Researcher: The target is a thioredoxin-type thiol-disulfide isomerase from a gill symbiont of Solemya velum: MVLAALLLSPVAAAEPIEFEMEDIDGKQHKLSSYRGKWVLLNYWATWCGPCRQEMPDLDELHETNEDVVVLGINLEDASSRKLKMFREQYSISFPLLKSSADADGINGPIQKLPTSYLLSPDGEIAGYQVGTITREAIESYIDKQAK

The starting nanobody, numbered sequentially along its chain, is: EVQLVESGGGLVQPGGSLRLSCAASGRTDDINMMAWFRQAPGQEREFVAGIAVVLGRTLYADSVRGRFTNSRDNSKNTLYLQMNSLRAEDTAVYYCAALVGFIPLDGVEAEDFDYWGQGTLVTVSS

In silico complex, binder last:
Amino acid sequence: MVLAALLLSPVAAAEPIEFEMEDIDGKQHKLSSYRGKWVLLNYWATWCGPCRQEMPDLDELHETNEDVVVLGINLEDASSRKLKMFREQYSISFPLLKSSADADGINGPIQKLPTSYLLSPDGEIAGYQVGTITREAIESYIDKQAK
Amino acid sequence: EVQLVESGGGLVQPGGSLRLSCAASGRTDDINMMAWFRQAPGQEREFVAGIAVVLGRTLYADSVRGRFTNSRDNSKNTLYLQMNSLRAEDTAVYYCAALVGFIPLDGVEAEDFDYWGQGTLVTVSS
């Protein structure tokens, strides 16, 4: 008996996600330049305790998995200086992109922090999680896709 | 912990309609997706319809697309399945399920869901 595993299919083909944002060092990041890799978009703020708790795991994911890029999108009206101090305090190696306290996410308002979206190598939304996410959860999902 | 209670099943004639309800209680703030599955006698449990809670995106199995409508009442933590144009092959026990972790939008399987209701029987028969 073949198991009927139903896939969540979009009603129509989704268009790849595209944006260009400045990081805290003043560099521009165009999302399409990361095609070919999985991209984890992590929405966070310095005042968010659970966001801070997940950062080491996200940093390890970014540093050790060559198929994955982590981009941290800051949702607060903080200065670049404050965010650079935060980056040093937590030894973050992935890009920190500046946004604002009331900005929307790639699929509408961000209602709870942290929130993460995983984009496929083609730039389409592959999945998401509200609340903290682990390196293991992301790598397990990606590994299932290679099989 | 999350508790899910289905209701609304019953006997209906082909071409008829039913509306299923699933009330969620407990730690409902952690729910990232709610879905309906069904299991006919002697068959495997199959996905029917799902909704990603934060995104509001509703997904349907091909066999029910256009006939079933999945919706959610945000104020009551209640998932609904409006089933129209029912056929004999829709006869099954319908289960509500909840997922609290990462939501793969390219596909979900029953094994991805953390919490299940006890089910409600829908019988489509002359």
């Amino acid at each position: 008996m073949v198991l009927a595993a139903l896939l969540l299919s979009p009603v129509a083909a989704a268009e790849p996600i595209e944006f260009e944002m400045e990081d805290i060092d003043g560099k521009q990041h165009k999302l399409s330049s990361y095609r070919g890799k999985w991209v984890l978009l992590n929405y966070w703020a310095t005042w968010c305790g659970p966001c801070r708790q997940e950062m080491p795991d996200l940093d390890e994911l970014h540093e050790t998995n060559e198929d994955v890029v982590v981009l941290g999108i800051n949702l607060e009206d903080a200065s670049s200086r404050k965010l650079k101090m935060f980056r040093e305090q937590y030894s973050i190696s992935f890009p920190l992109l500046k946004s604002s306290a009331d900005a929307d996410g790639i699929n509408g308002p961000i209602q709870k922090l942290p929130t993460s979206y995983l984009l496929s190598p083609d730039g389409e939304i592959a999945g998401y999680q509200v609340g903290t996410i682990t390196r293991e959860a992301i790598e397990s999902y990606i590994d299932k896709q290679a099989k | 912990e999350v508790q899910l209670v289905e209701s609304g099943g019953g006997l209906v004639q082909p071409g008829g309609s039913l509306r299923l309800s699933c009330a969620a209680s407990g730690r409902t703030d952690d729910i990232n997706m709610m879905a309906w599955f069904r299991q006919a006698p002697g068959q495997e449990r199959e996905f029917v319809a799902g909704i990603a809670v934060v995104l509001g995106r509703t997904l349907y199995a091909d066999s029910v697309r256009g006939r079933f409508t999945n919706s959610r009442d945000n104020s009551k933590n209640t998932l609904y399945l409006q089933m129209n144009s029912l056929r004999a092959e829709d006869t099954a026990v319908y289960y509500c399920a909840a997922l609290v972790g990462f939501i793969p939008l390219d596909g979900v399987e029953a094994e991805d869901f953390d919490y299940w209701g006890q089910g409600t029987l829908v019988t489509v028969s002359s």

How does it sit?

Modeller: Its CDR3 runs along a target strand, with Phe102, Ile103 and Leu105 making backbone hydrogen bonds to the target's Gln129, Tyr128 and Ala126. The Phe102 ring lies among the target's Leu118, Ile133, Ile138 and Tyr141, while the binder's Pro104 and Asp106 also meet helical Tyr141. CDR2 gathers around the target's Tyr128, to which Asn32 of CDR1 makes a backbone hydrogen bond. These structures are computed, and every effect on binding reflects a model's assessment of the interface, not a measurement.

Researcher: What does L55Y do in CDR2?

Modeller: Predicted binding is improved. Leucine touches the target's Asn107, Tyr117 and Tyr128; tyrosine keeps Tyr128 and trades the others for Gln111 and Val130. The larger ring may reach new surface, though the whole binder also moves and its Ala52 slips off Tyr128. This becomes the working design.

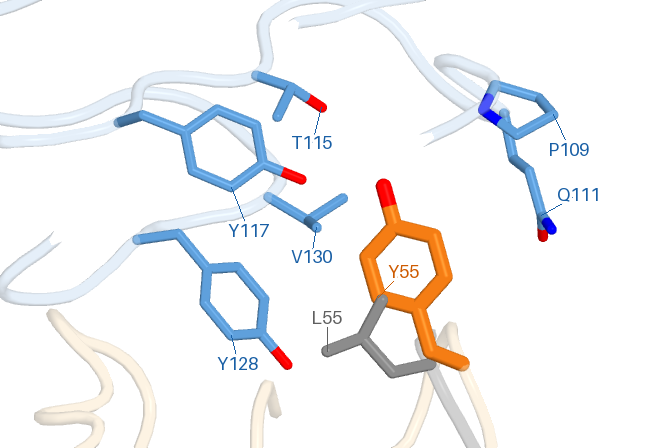
L55Y near the target's Gln111, Tyr128 and Val130, with the old binder laid onto the new pose, the old side chain gray, the new one orange and target residues blue. The close-ups each come from a single predicted structure, whose polar contacts are dashed; the discussion ignores those that don't recur across predictions.

Researcher: And A52M, in the same loop?

Modeller: Predicted binding is unchanged. Methionine, like alanine, only grazes the target's Tyr128. The binder's Asn32 gains contact with the target's Val130, while its Tyr55 loses the target's Gln111. Ala52 stays.

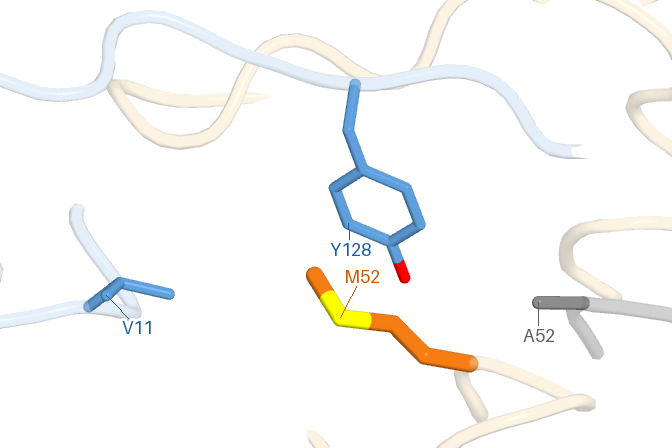
A52M beside the target's Val11 and Tyr128.

Researcher: What about F102Y+I103L+L105E in CDR3?

Modeller: This mutant is far less likely to bind, by the model, and is dropped. It cannot be placed reliably, so its contacts are unknown. All three original residues grip the target strand. A hydroxyl in the hydrophobic site at 102, or a charge replacing leucine at 105, could be costly, but no mutation is tested separately.

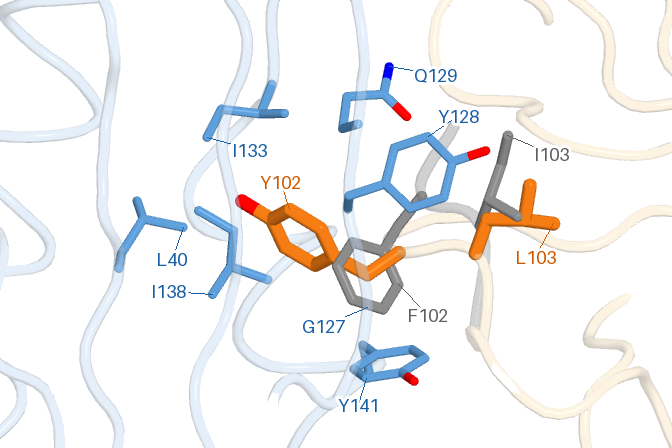
F102Y and I103L with the target's Tyr128, Ile133, Ile138 and Tyr141.

Researcher: How does N32F+P104T+E111T fare?

Modeller: It is predicted to bind much more weakly, with no dependable placement. In the working design, Asn32 brushes the target's Gln129 and Val130, Pro104 rests against its Tyr141, and Glu111 forms a salt bridge with its Lys144. Any of these changes could matter, and none is kept.

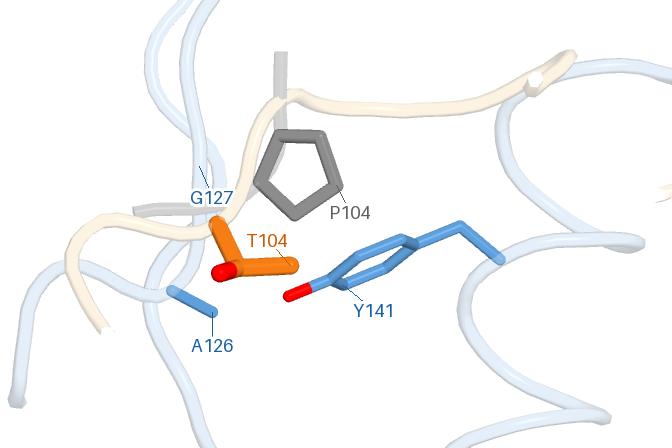
P104T near the target's Ala126, Gly127 and Tyr141.

Researcher: What happens with G101N in CDR3?

Modeller: Predicted binding is reduced, so glycine stays. Either residue makes only glancing contact with the target's Gln129. The binder repositions, and its Val100 gains a backbone hydrogen bond to Gln129, so the contacts don't explain the decline.

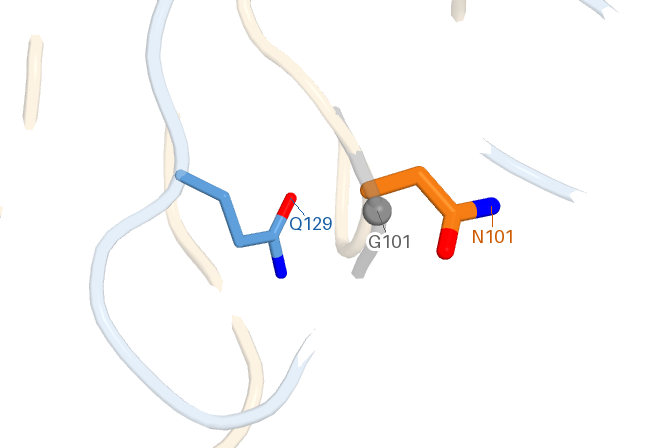
G101N beside the target's Gln129.

Researcher: And I103V?

Modeller: The mutant is predicted to bind more tightly. Valine keeps isoleucine's backbone pairing and side-chain contact with the target's Tyr128. The binder resettles: its Asp30 forms a salt bridge with the target's Lys112, and its Asn32 touches and hydrogen-bonds to Tyr128, although Tyr55 leaves the target's Gln111. Valine suits a strand-like backbone, and its smaller size may let CDR1 approach. It joins the working design.

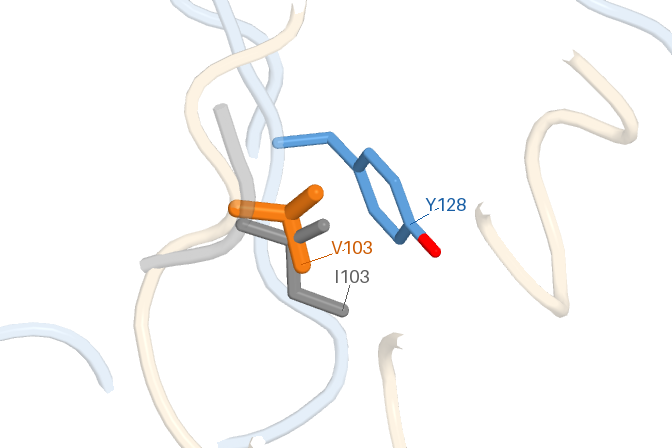
I103V against the target's Tyr128.

Researcher: What does the reversal Y55L do?

Modeller: It leaves predicted binding about the same. Tyrosine now touches the target's Asn107, Ile125 and Tyr128; leucine keeps all but Ile125, and the binder's Asp106 gains contact with the target's Tyr141. The ring's earlier advantage apparently depends on its surroundings. Tyr55 stays.

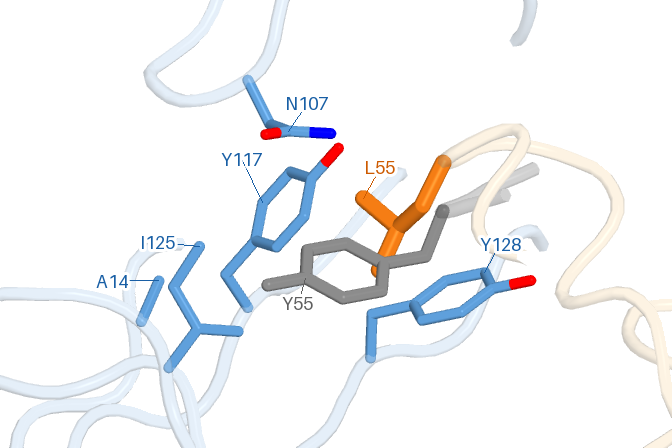
Y55L near the target's Asn107, Ile125 and Tyr128.

Researcher: What about V54L+Y55L+P104A?

Modeller: Predicted binding is greatly improved, and this becomes the working design. Leu54 keeps valine's contacts with the target's Tyr128 and Val130 and extends to Tyr117, plausibly covering the hydrophobic patch better. Leu55 again gives up the target's Ile125, and Ala104 meets its Tyr141 as proline does. The binder's Leu105 moves from Tyr128 to Ile125, and Asp106 nestles against Tyr141. Since Y55L alone is neutral, the gain probably involves V54L, P104A or the combination.

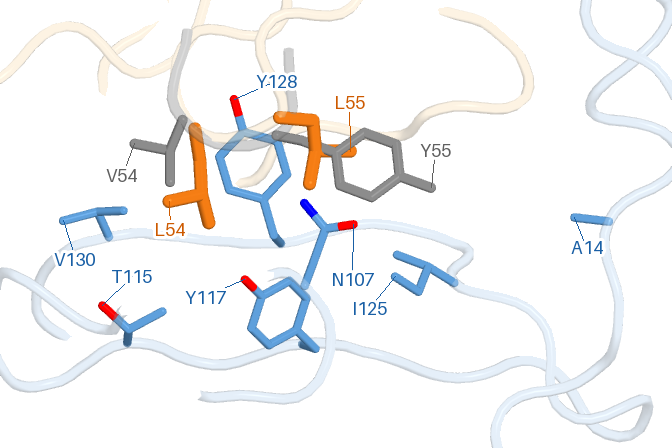
V54L and Y55L with the target's Asn107, Tyr117, Tyr128 and Val130.

Researcher: How does N32M fare in CDR1?

Modeller: It is predicted to impair binding, so Asn32 stays. Methionine keeps the backbone hydrogen bond to the target's Tyr128 and the contacts with Tyr128 and Val130, but lacks the amide that bonds to Val130's backbone. That may be the cost, though the binder's Asp106 also loses its hold on the target's Tyr141.

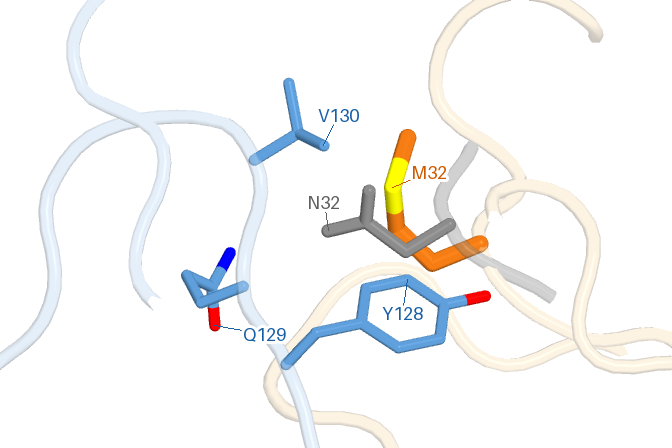
N32M beside the target's Tyr128, Gln129 and Val130.

Researcher: And F102H+D106N?

Modeller: By the model it is much less likely to bind, and no trustworthy pose emerges. Phe102 occupies a largely hydrophobic site between target strand and helix, where polar histidine may fit poorly. Asp106's hydrogen bond to the target's Tyr141 is also at stake, so the cause is uncertain. Neither mutation is kept.

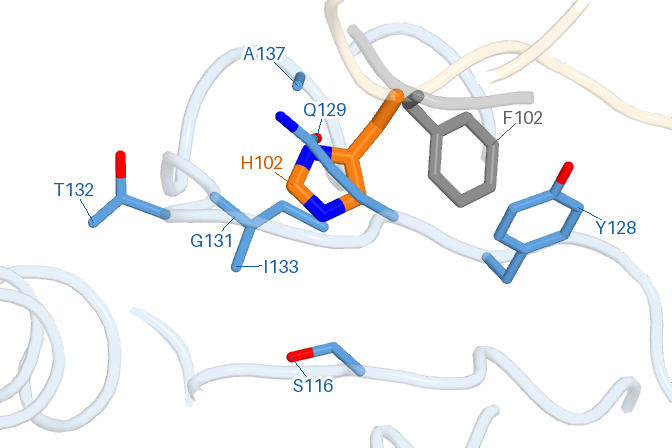
F102H, laid onto the earlier design's pose, near the target's Tyr128, Gln129, Ile133 and Ala137.

Researcher: What does E111K do in CDR3?

Modeller: Predicted binding holds steady. Glu111 has no lasting target contact in this working design. Lysine brings a like charge near the target's Lys144, but flexible, solvated side chains may tolerate that. Glutamate stays.

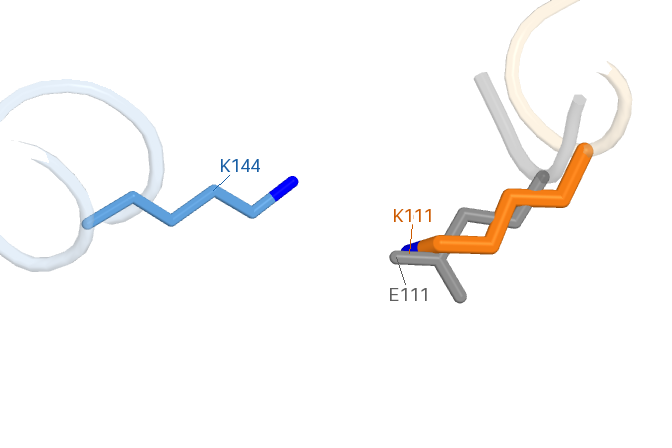
E111K near the target's Lys144.

Researcher: What about N32Q+V53L?

Modeller: There is no real change in predicted binding, and the pair is left out. Gln32 loses some contact with the target's Tyr128 but, unlike methionine, keeps the bond to Val130's backbone, consistent with an amide mattering here. Leu53 repeats valine's backbone hydrogen bond to Tyr128. The binder's Asp106 lies less closely against the target's Tyr141.

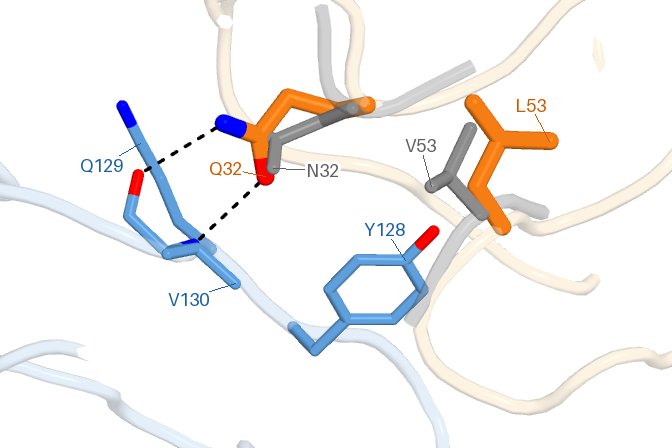
N32Q and V53L with the target's Tyr128, Gln129 and Val130.

Researcher: How does G101N fare on this working design?

Modeller: Here predicted binding is unchanged. Both residues just skim the target's Tyr128 and Gln129. The earlier penalty seems to depend on the background, but asparagine offers nothing, so Gly101 stays.

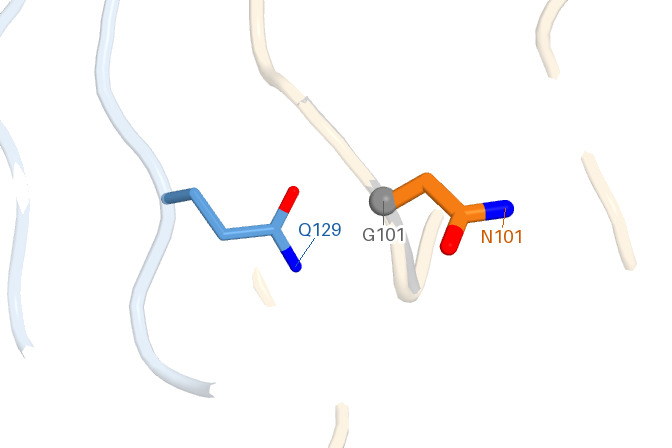
G101N next to the target's Gln129.

Researcher: And D106S?

Modeller: The mutant is about as likely to bind, by the model, and is set aside. Serine loses aspartate's hydrogen bond to the target's Tyr141 and only brushes Tyr141 and Gln145. The binder's Glu109 gains a salt bridge with the target's Lys144, which may compensate.

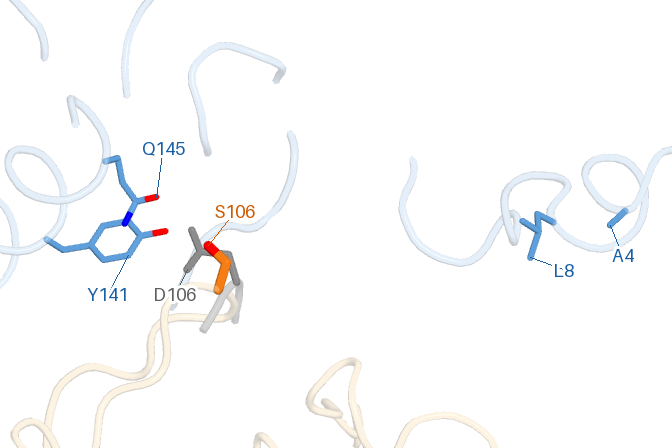
D106S near the target's Tyr141 and Gln145.

Researcher: What happens with T58E+F102L+D106N?

Modeller: Predicted binding stays level, so the working design stands. Position 58 in CDR2 remains off the interface. Leu102 keeps the target's Tyr128, Tyr141 and the backbone bond to Gln129, but no longer reaches Leu118 or Ile138. Asn106 loses the Tyr141 hydrogen bond, and the Glu109 salt bridge reappears. Tolerance of D106N here points to histidine as the likelier problem in F102H+D106N, and suggests that 102 needs hydrophobicity more than a ring.

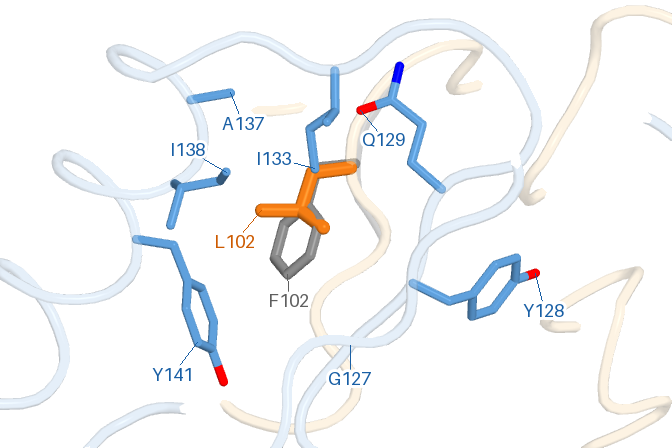
F102L among the target's Tyr128, Ile133, Ile138 and Tyr141.

Researcher: What about V53L+G107L?

Modeller: This pair is predicted to improve binding and enters the working design. Leu53 keeps the backbone bond to the target's Tyr128. In CDR3, Gly107 has no lasting contact, whereas leucine lies against the target's Lys144, probably along its hydrocarbon stem. The binder's Glu109 pairs with that lysine too, as it does in some neutral mutants. Leu107's contact is a plausible source of the gain, but neither mutation is tested alone.

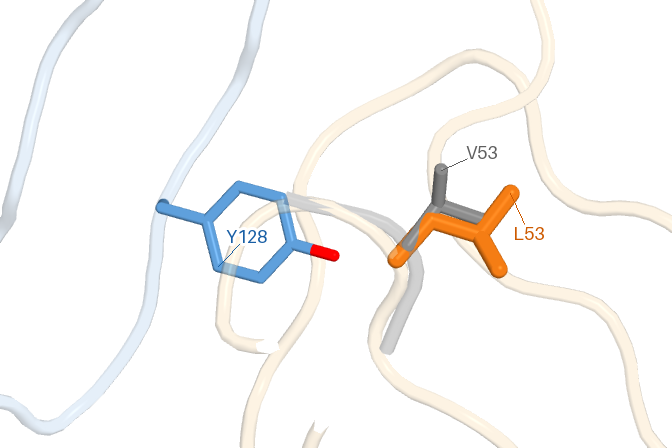
V53L beside the target's Tyr128.

Researcher: And N32F by itself?

Modeller: Predicted binding is sharply reduced, so asparagine stays. Phenylalanine keeps the backbone bond to the target's Tyr128 and still touches Val130, but loses the close fit against Tyr128 and the bond to Val130's backbone. The binder's Asp106 also eases off the target's Tyr141, and a new salt bridge from its Asp112 to the target's Lys144 does not compensate. As with methionine, the missing amide probably hurts, and ring bulk may add to that.

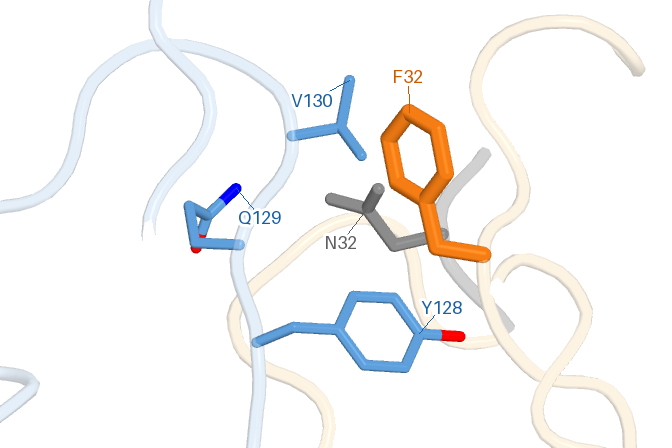
N32F with the target's Tyr128, Gln129 and Val130.

Researcher: What does G56S do in CDR2?

Modeller: It makes no appreciable difference to predicted binding. Neither residue holds a contact with the target, and Gly56 stays.

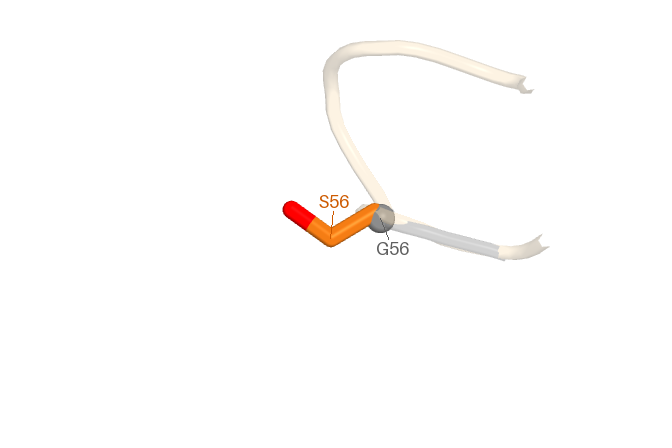
G56S, with no target residue close enough to be drawn.

Researcher: Which design is best overall?

Modeller: The one carrying V53L+V54L+I103V+P104A+G107L, with position 55 back at leucine. Its interface is modelled with confidence, and it is predicted to bind much more tightly than the start: EVQLVESGGGLVQPGGSLRLSCAASGRTDDINMMAWFRQAPGQEREFVAGIALLLGRTLYADSVRGRFTNSRDNSKNTLYLQMNSLRAEDTAVYYCAALVGFVALDLVEAEDFDYWGQGTLVTVSS

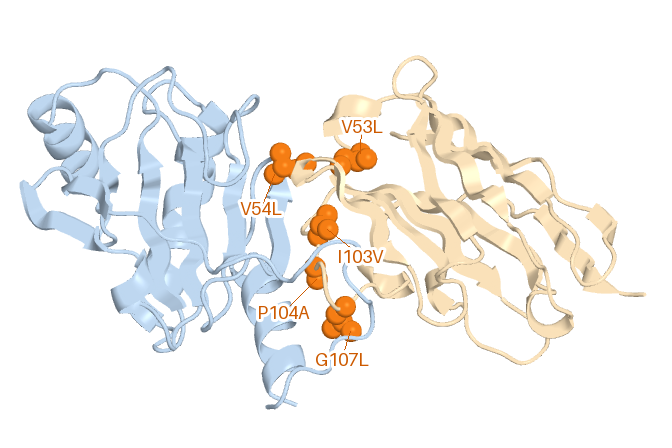
The whole final complex, with the target pale blue, the binder pale orange and side chains that differ from the start as orange spheres.

Researcher: What does this target want from a binder?

Modeller: The predictions favor CDR3 backbone pairing with the target strand from Ala126 to Gln129, with Tyr128 enclosed by all three loops. On the binder, they favor phenylalanine at 102, though leucine is tolerated in combination, compact valine at 103, and leucine retained at 105. Leucine at 54 and alanine at 104 do well together, with leucine at 55 helping to cover Tyr128. Position 32 wants an amide that can bond to the target's Val130 backbone. Along the target's helix, leucine at binder position 107 appears useful against Lys144, while the hydrogen bond from 106 to Tyr141 is dispensable. The predictions argue against methionine or phenylalanine at 32 and, less certainly because those mutations come in groups, against polar rings at 102 or a charge at 105.